# Editing a minibinder against a *Methyloversatilis discipulorum* thioredoxin family protein

Target sequence: MSLTVLCLCAEWCGTCRDFQTSFDEVSARRAADNCRWVDIEVHDELLARLDIEIESLPTLIILDDDGEVRFAGPIAPFLDVAMRLCRTADEGVLLADPDDVLVSRAPALVSALTDG

Starting binder, 75 residues: MPPGLSEEERARRLFRFALSLFRPPPSADPRDRRFYRSARYAAQLADDDATAEELRRLADWLINAYLAHRRRRAQ

Predicted complex (target, then binder):
């Protein structure tokens, strides 16, 4: 089983710039997973088309290999937080709100990023 | 005389205060629930092995995130 882990961020966000090294470490420690840094300004048209509004950065989205969302929302920008969320997702815990547009649109977002 | 608080205990008290700002979800709006649930849950996951410095950073992030969210919803 492998996860898809998206970190949504922006270059104008100082917290995101500080977190990038931590997310690189997540990707290195989880080499079998698909860890993607997603710039919300570069992908603004795609996010708008999917009706995805990101109000806080960084935002983490974790999907399993069946495309089920295991987590979607803002996180404190620390390596331990991200690693523990990934481990929780490995254990099959579902922390996503099915009524949240971010959750329902996340599979389409991943598909578009993968095709691009 | 009560013993002075350690740096770790002071940091944990600050962290617990910051978490208390994230009361039960305030509305049926999924964006509010996403914010309060996700931010609190992610911060609590870091708590188990956190150093005093990490707890202060978590608390600071929580307080700032809470205030920013309140400002957004008040507009």
């Amino acid at each position: 089983m492998s996860l898809t882990v998206l970190c949504l961020c922006a270059e104008w966000c100082g917290t995101c710039r500080d977190f990038q090294t931590s997310f690189d470490e997540v990707s290195a420690r989880r080499a079998a997973d698909n860890c993607r840094w997603v710039d919300i300004e570069v992908h603004d048209e795609l996010l708008a088309r999917l009706d995805i509004e990101i109000e806080s950065l960084p935002t983490l989205i974790i999907l399993d290999d069946d495309g089920e969302v295991r987590f979607a929302g803002p996180i404190a920008p620390f390596l331990d937080v991200a690693m523990r969320l990934c481990r929780t997702a490995d254990e099959g815990v579902l922390l996503a709100d099915p009524d949240d547009v971010l959750v329902s649109r996340a599979p389409a977002l991943v598909s578009a990023l993968t095709d691009g | 005389m009560p013993p002075g608080l350690s740096e770790e205990e002071r940091a944990r008290r600050l962290f617990r205060f910051a978490l208390s700002l994230f009361r039960p979800p305030p509305s049926a709006d999924p964006r509010d629930r996403r914010f309060y649930r996700s931010a609190r849950y992610a911060a609590q996951l870091a708590d188990d092995d956190a150093t005093a410095e990490e707890l202060r950073r978590l608390a600071d992030w929580l307080i700032n995130a809470y205030l920013a969210h309140r400002r957004r919803r008040a507009q």

The site on the target centers on a strand, F71 to P74, and the loop after it, I75 to F78. This stretch offers mostly nonpolar side chains, along with backbone groups that can form hydrogen bonds. A neighboring helix contributes D80, V81, R84, L85 and T88, and other loops add L95, A96 and the acidic E55, D97, D99 and D100.

Every structure and outcome here is computed, and nothing has been measured. Each variant is made from, and compared with, the best design so far, called the working design. At first this is the starting binder, which cannot be placed on the target with confidence.

## Variant 1: A42Q/D49E

A42Q in the binder's second helix and D49E in the following loop together lower predicted affinity. One replaces a methyl group with a longer, polar side chain, and the other lengthens an acidic one. Neither design has a reliable placement, so contacts cannot explain the result. Both edits are dropped.

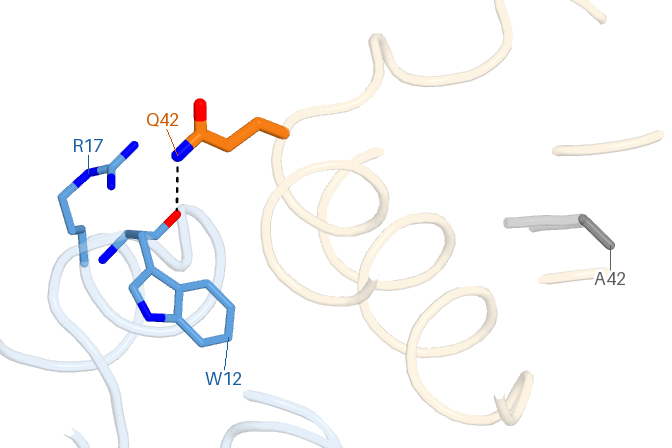
A42Q near target W12 and R17, with the old binder laid onto the new pose, the old side chain in gray, the new one in orange and target residues in blue. Each close-up shows one of several predicted models, with close polar atoms joined by dashes; a bond that most other predictions lack is treated as absent in the text.

## Variant 2: R23E/A43L

R23E reverses a charge in a binder loop, A43L adds nonpolar bulk to helix 2, and predicted affinity is lower. The binding geometry remains uncertain and the two effects cannot be separated. The starting binder stays the working design.

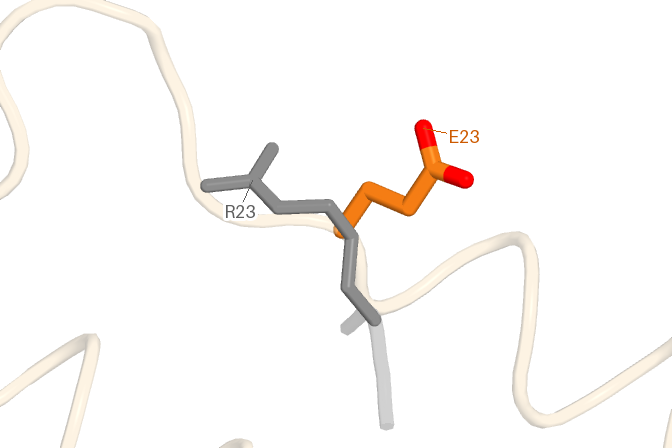
R23E, with no target residue close enough to be drawn.

## Variant 3: R57E

Predicted affinity is lower with R57E, which swaps a positive side chain for a negative one in binder helix 3. Without a trustworthy model of either complex, the loss cannot be traced to a particular interaction. R57 is kept.

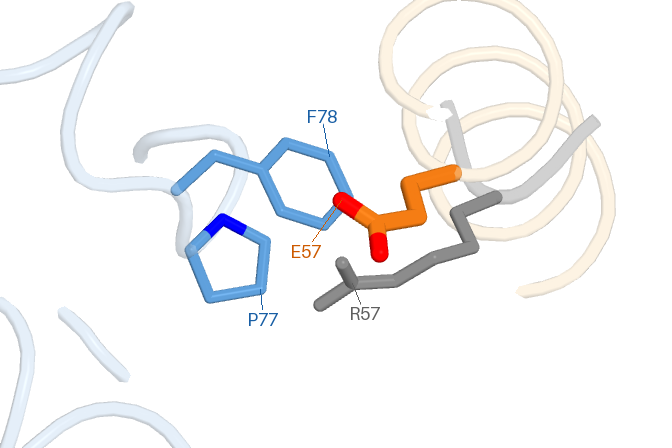
R57E with target P77 and F78.

## Variant 4: Y41M/A50S

Combining Y41M and A50S gives lower predicted affinity. Binder helix 2 trades an aromatic ring for a flexible thioether, while the loop before helix 3 gains a hydroxyl. The binder still has no settled position from which to judge either edit, and neither is carried forward.

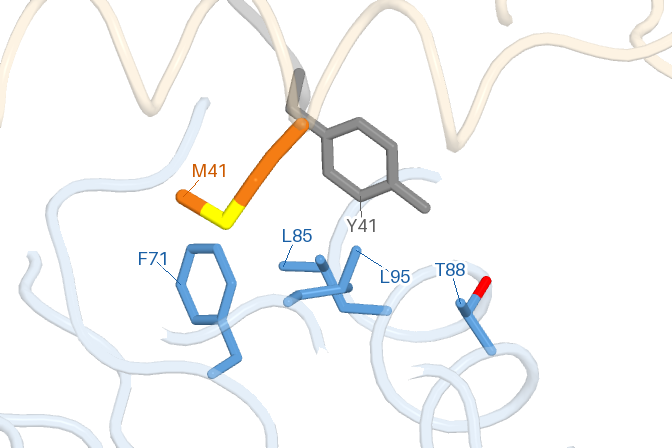
Y41M with target F71, L85, T88 and L95.

## Variant 5: A39V

A39V puts a branched nonpolar side chain into binder helix 2, and predicted affinity comes out lower. The placement is too uncertain to say why. The working design is unchanged.

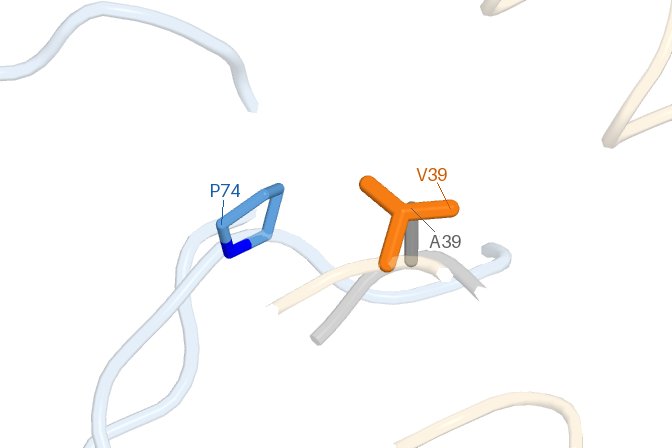
A39V with target P74.

## Variant 6: A39V/L58H

When A39V is paired with L58H in helix 3, predicted affinity is higher. The binder now takes a defined position. Its V39 rests against target P74 and I75, while its H58 touches target F78 and forms a hydrogen bond to D80.

Since A39V alone was unfavorable, L58H makes the difference in this pair, although it may need V39 to do so. Histidine plausibly suits the spot because its ring can both pack and hydrogen bond, whereas leucine can only pack. Both edits enter the working design.

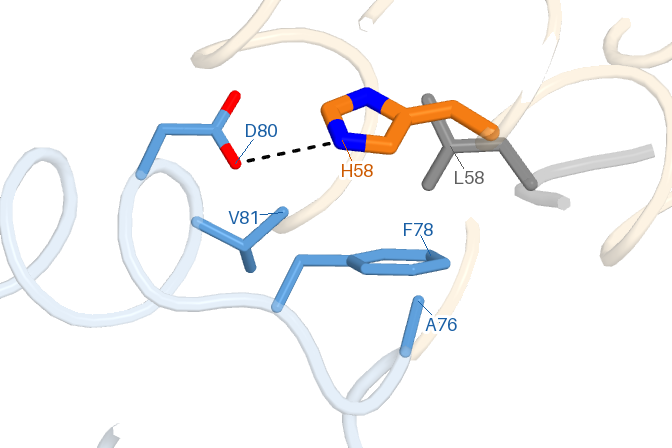
L58H with target A76, F78, D80 and V81.

## Variant 7: S38V

S38V, in helix 2, makes predicted affinity much lower. In the working design, binder S38 lies against target G73 and P74 and hydrogen bonds to the P74 backbone. With valine, the complex is no longer modelled reliably. Valine has no hydroxyl, so it may cover a polar backbone group while leaving it without a partner. The edit is set aside.

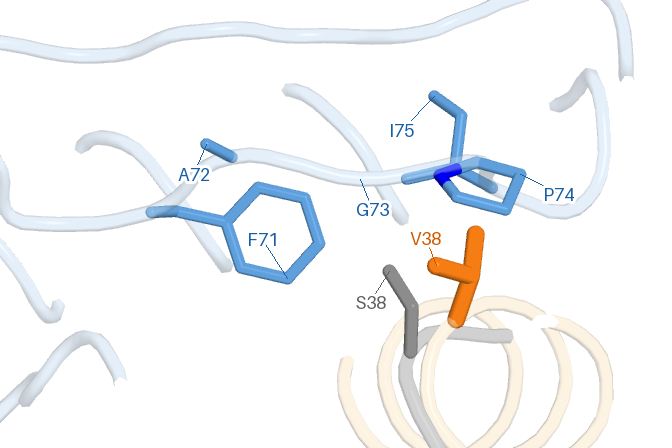
S38V, with the variant laid onto the earlier design's pose, beside target F71, A72, G73, P74 and I75.

## Variant 8: R34E

Reversing a charge in helix 2 with R34E leads to far lower predicted affinity. Binder R34 forms a salt bridge with target D100, whereas the glutamate variant has no dependable placement. The likely cause is that attraction to this acidic loop turns into repulsion. R34 stays.

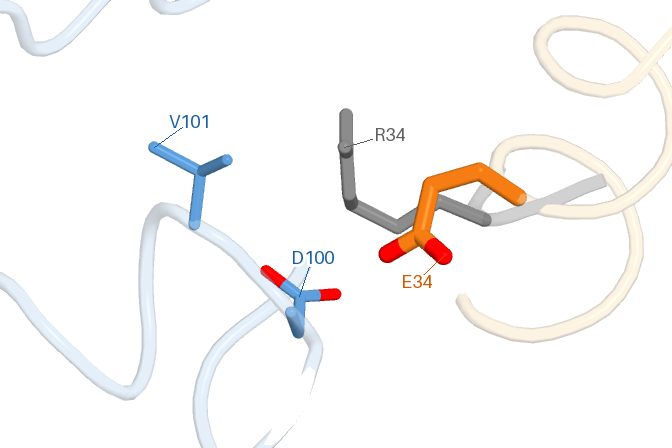
R34E, with the variant laid onto the earlier design's pose, beside target D100 and V101.

## Variant 9: A50S

On its own, the loop edit A50S gives higher predicted affinity. Binder A50 only grazes target D80 and R84, but serine makes a hydrogen bond to D80. Elsewhere, binder R34 gains a hydrogen bond to the backbone of target A72, and binder D49 settles against target R84.

A small hydroxyl appears to suit this charged edge of the site. The same edit was part of an unfavorable pair in variant 4, but there it came with Y41M, in a binder with no defined position. S50 joins the working design.

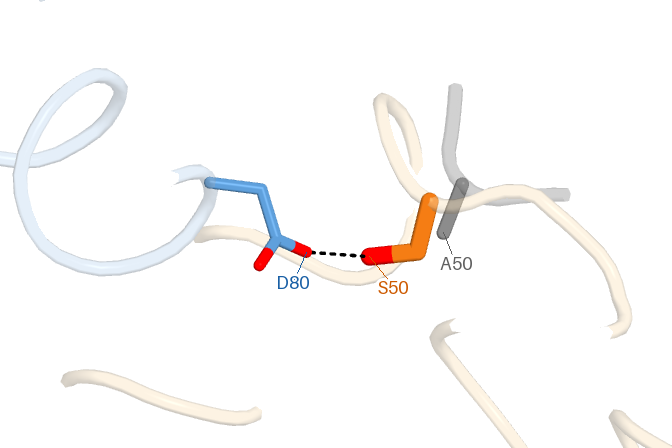
A50S with target D80.

## Variant 10: S50G/H58F

With S50G in the loop and H58F in helix 3, predicted affinity is much lower. Binder S50 and H58 both hydrogen bond to target D80, which neither new side chain can do, and the binder's position becomes uncertain. Leaving D80 without these partners is a reasonable explanation, and glycine may also loosen the loop. The share of each edit is unknown, and both are discarded.

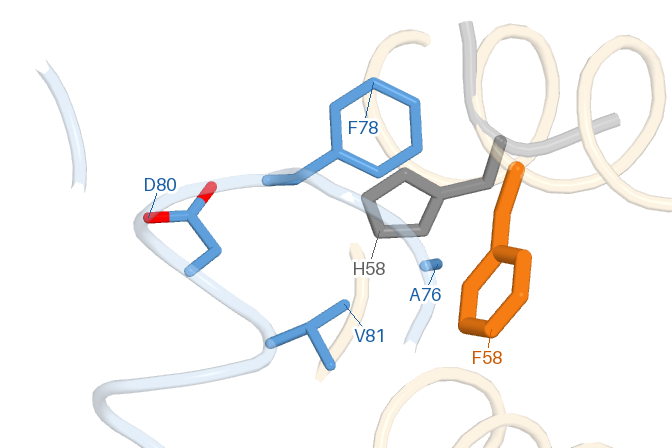
H58F with target A76, F78, D80 and V81.

## Variant 11: S38V/A42Q

S38V and A42Q, about a turn apart on helix 2, together yield higher predicted affinity. Binder V38 gives up the serine's hydrogen bond to the target P74 backbone, but extends its packing from G73 and P74 to F71 and L95. Binder Q42 keeps the alanine's contacts with target I75 and L85 and adds hydrogen bonds to the backbone of P74 and A76.

The surroundings shift too. Binder R34 moves its salt bridge from target D100 to D97 and loses its bond to A72. Binder R37 meets target L95, binder Y41 bonds to the backbone of target V93, and binder R31 stops packing against target E55.

Each edit has appeared in an unfavorable variant, so context matters. One reading is that glutamine takes over the backbone hydrogen bonding, freeing position 38 to be nonpolar. This remains an inference, since the rest of the binder has also changed since those variants. Both edits are carried forward.

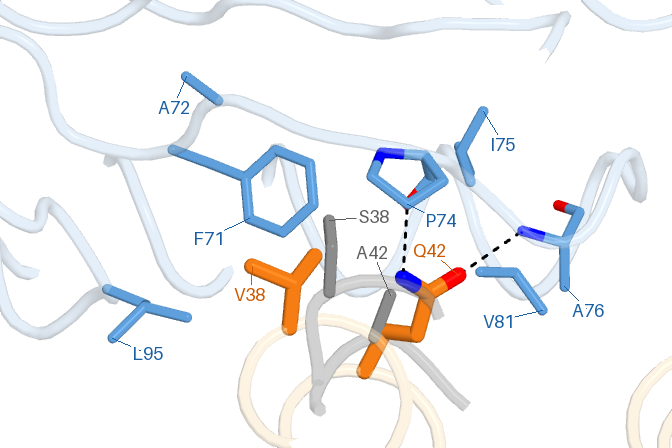
A42Q and S38V with target F71, A72, P74, I75, A76, V81 and L95.

## Variant 12: R31A/Q42T

Predicted affinity is far lower after R31A/Q42T, which shortens two side chains in helix 2. Binder R31 has a salt bridge to target E55, and alanine makes no lasting contact in its place. Binder T42 still bonds to the target P74 backbone and packs against I75, now with F71 as well, but loses the A76 hydrogen bond and the L85 contact.

Binder R37 and V38 also leave target L95, and binder Y41 leaves target F71. New packing by binder V39 and H58 evidently does not compensate. The lost charge, the shorter reach at position 42 or both could be responsible, and neither edit is kept.

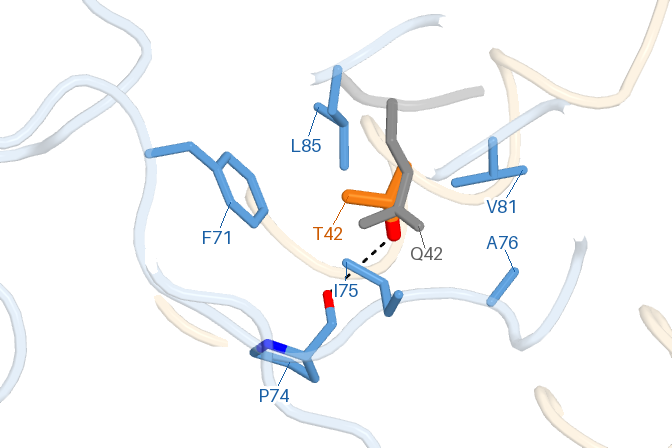
Q42T with target F71, P74, I75, A76, V81 and L85.

## Variant 13: R37K/H58Y

R37K in helix 2, together with H58Y in helix 3, lowers predicted affinity. Binder K37 still touches target L95 but lacks the arginine's salt bridge to D97, so preserving a charge need not preserve an interaction. Binder Y58 spreads over target A76, F78 and V81, where histidine in the current working design touches only A76.

Meanwhile, binder Y41 loses its packing with target F71 and its bond to V93, and binder E54 moves off target D80. These losses may outweigh the broader packing of the tyrosine, though neither edit is tested alone. The working design stands.

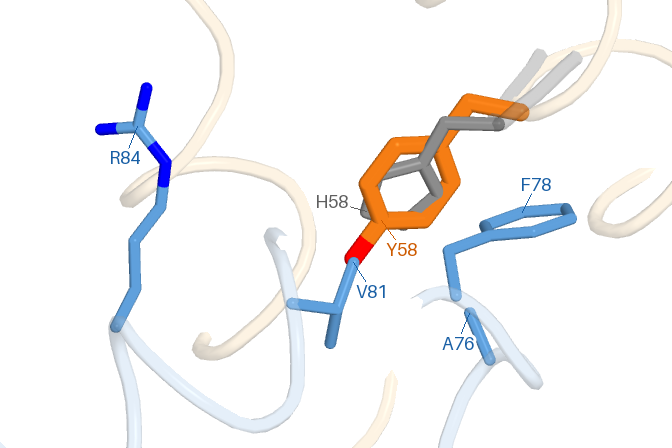
H58Y with target A76, F78, V81 and R84.

## Variant 14: R57E

In the current working design, the helix 3 edit R57E results in much lower predicted affinity. Binder R57 lies against target F78 and forms a salt bridge with D80. Glutamate retains the F78 contact but loses the bridge, and its negative charge probably repels D80. Farther away, binder Y41 loses its contact with target F71 and its bond to V93. The edit is rejected.

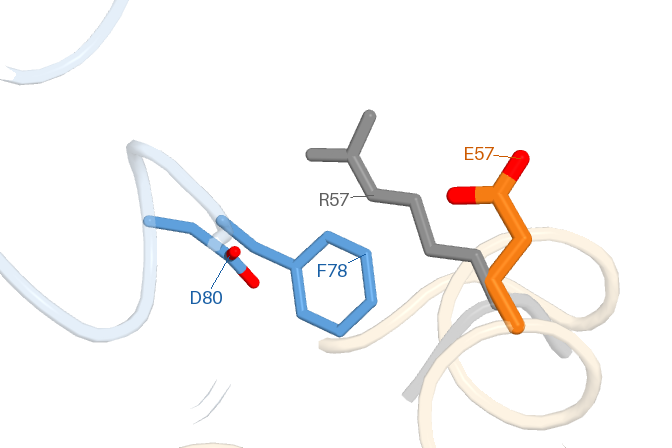
R57E with target F78 and D80.

## Variant 15: F35L

F35L replaces an aromatic ring in helix 2 with a smaller aliphatic group, and predicted affinity is lower. Binder F35 packs against target P74, which leucine hardly reaches. Aromatic rings often pair well with proline, so losing that fit is a plausible cause.

Binder R34 also switches from target D97 to D100, and binder Q42 gains contact with target V81, while binder V38 and Y41 lose target L95 and F71, respectively. F35 is retained.

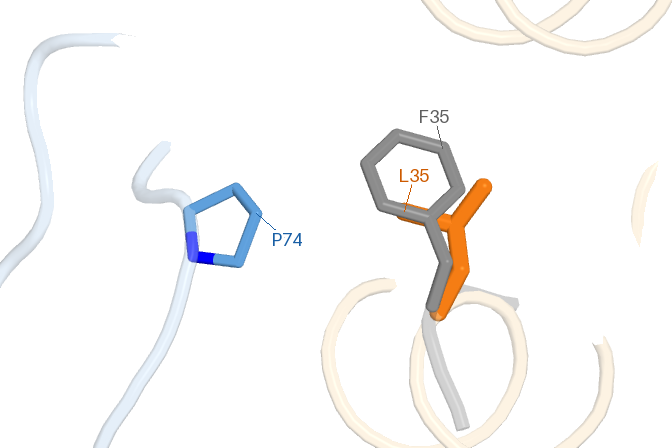
F35L with target P74.

## Variant 16: Y41W

Enlarging an aromatic side chain in helix 2 with Y41W gives higher predicted affinity. Binder Y41 touches target F71, L85, L94 and L95 and hydrogen bonds to the V93 backbone. Tryptophan instead rests on L95 and A96. Binder R37 and V38 give up their own contacts with target L95, and binder H58 picks up target V81.

The broad indole ring may cover this loop more effectively, but the contacts alone do not explain the gain. W41 becomes part of the working design.

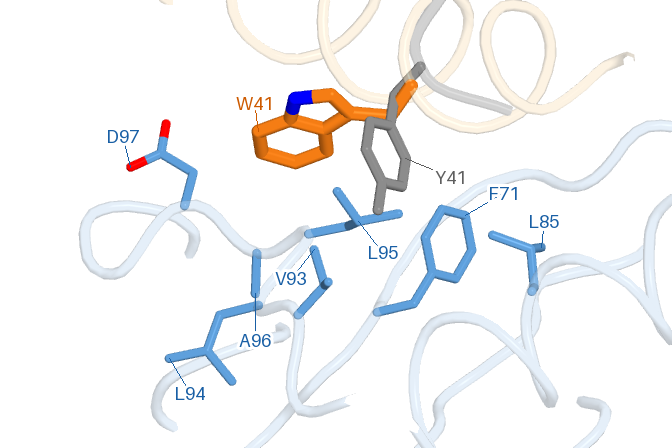
Y41W with target F71, L85, V93, L94, L95, A96 and D97.

## Variant 17: R57E

With W41 in place, R57E again leaves predicted affinity far lower. Binder position 57 still touches target F78 but loses its salt bridge to D80, and binder L45 slips away from target T88. The lost bridge is common to this variant and variant 14, while the distant changes differ, which supports charge as the explanation. R57 remains.

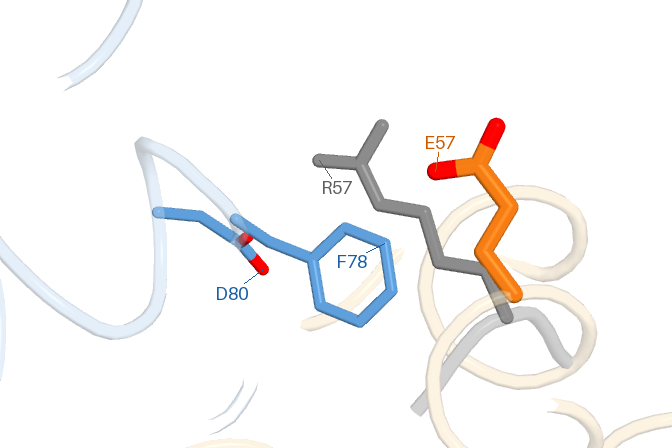
R57E beside target F78 and D80.

## The resulting design

The best design is variant 16, which carries S38V/A39V/Y41W/A42Q/A50S/L58H. Its predicted affinity is much higher than that of the starting binder, and its interface is modelled with confidence.

Final sequence: MPPGLSEEERARRLFRFALSLFRPPPSADPRDRRFYRVVRWQAQLADDDSTAEELRRHADWLINAYLAHRRRRAQ

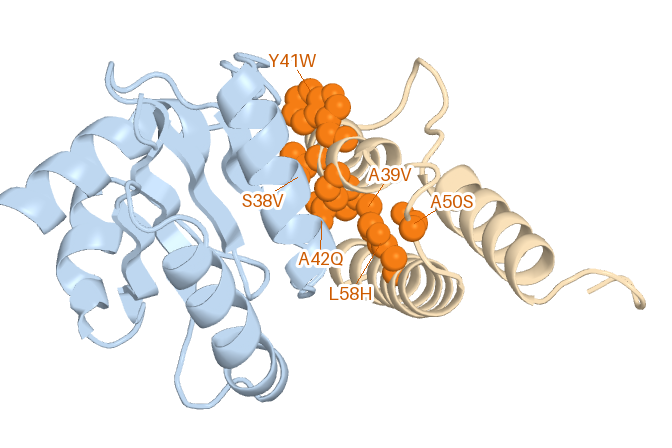
The whole final complex, with the target in pale blue, the binder in pale orange and the side chains that differ from the start as orange spheres.

## What this target wants from a binder

At the center, the predictions favor a helix that covers target F71 to I75 with nonpolar groups while supplying hydrogen bonds to the backbone. An aromatic residue at binder position 35 packs against target P74, and valine at 38 works alongside glutamine at 42, which reaches the backbone of target P74 and A76. Tryptophan is preferred to tyrosine at binder position 41, against target L95 and A96. Binder L45 on the target helix and binder W61 on the I75 to F78 loop add further packing, although neither was varied.

At the edges, the predictions favor positive and polar side chains. Binder R34 and R37 face target D100 and D97, and binder R57 pairs with target D80. Serine at binder position 50 supplies a hydrogen bond, to target R84 in the final model. Histidine at binder position 58 ends up against target A76 and V81, so its value may not rest on its early bond to D80.

The clearest thing to avoid is glutamate at binder position 34 or 57. The predictions also disfavor leucine at 35, and valine at 38 when tried without glutamine at 42. Shortening binder residues 31 and 42, or putting phenylalanine or tyrosine at 58, deserves caution, though those edits were seen only in pairs.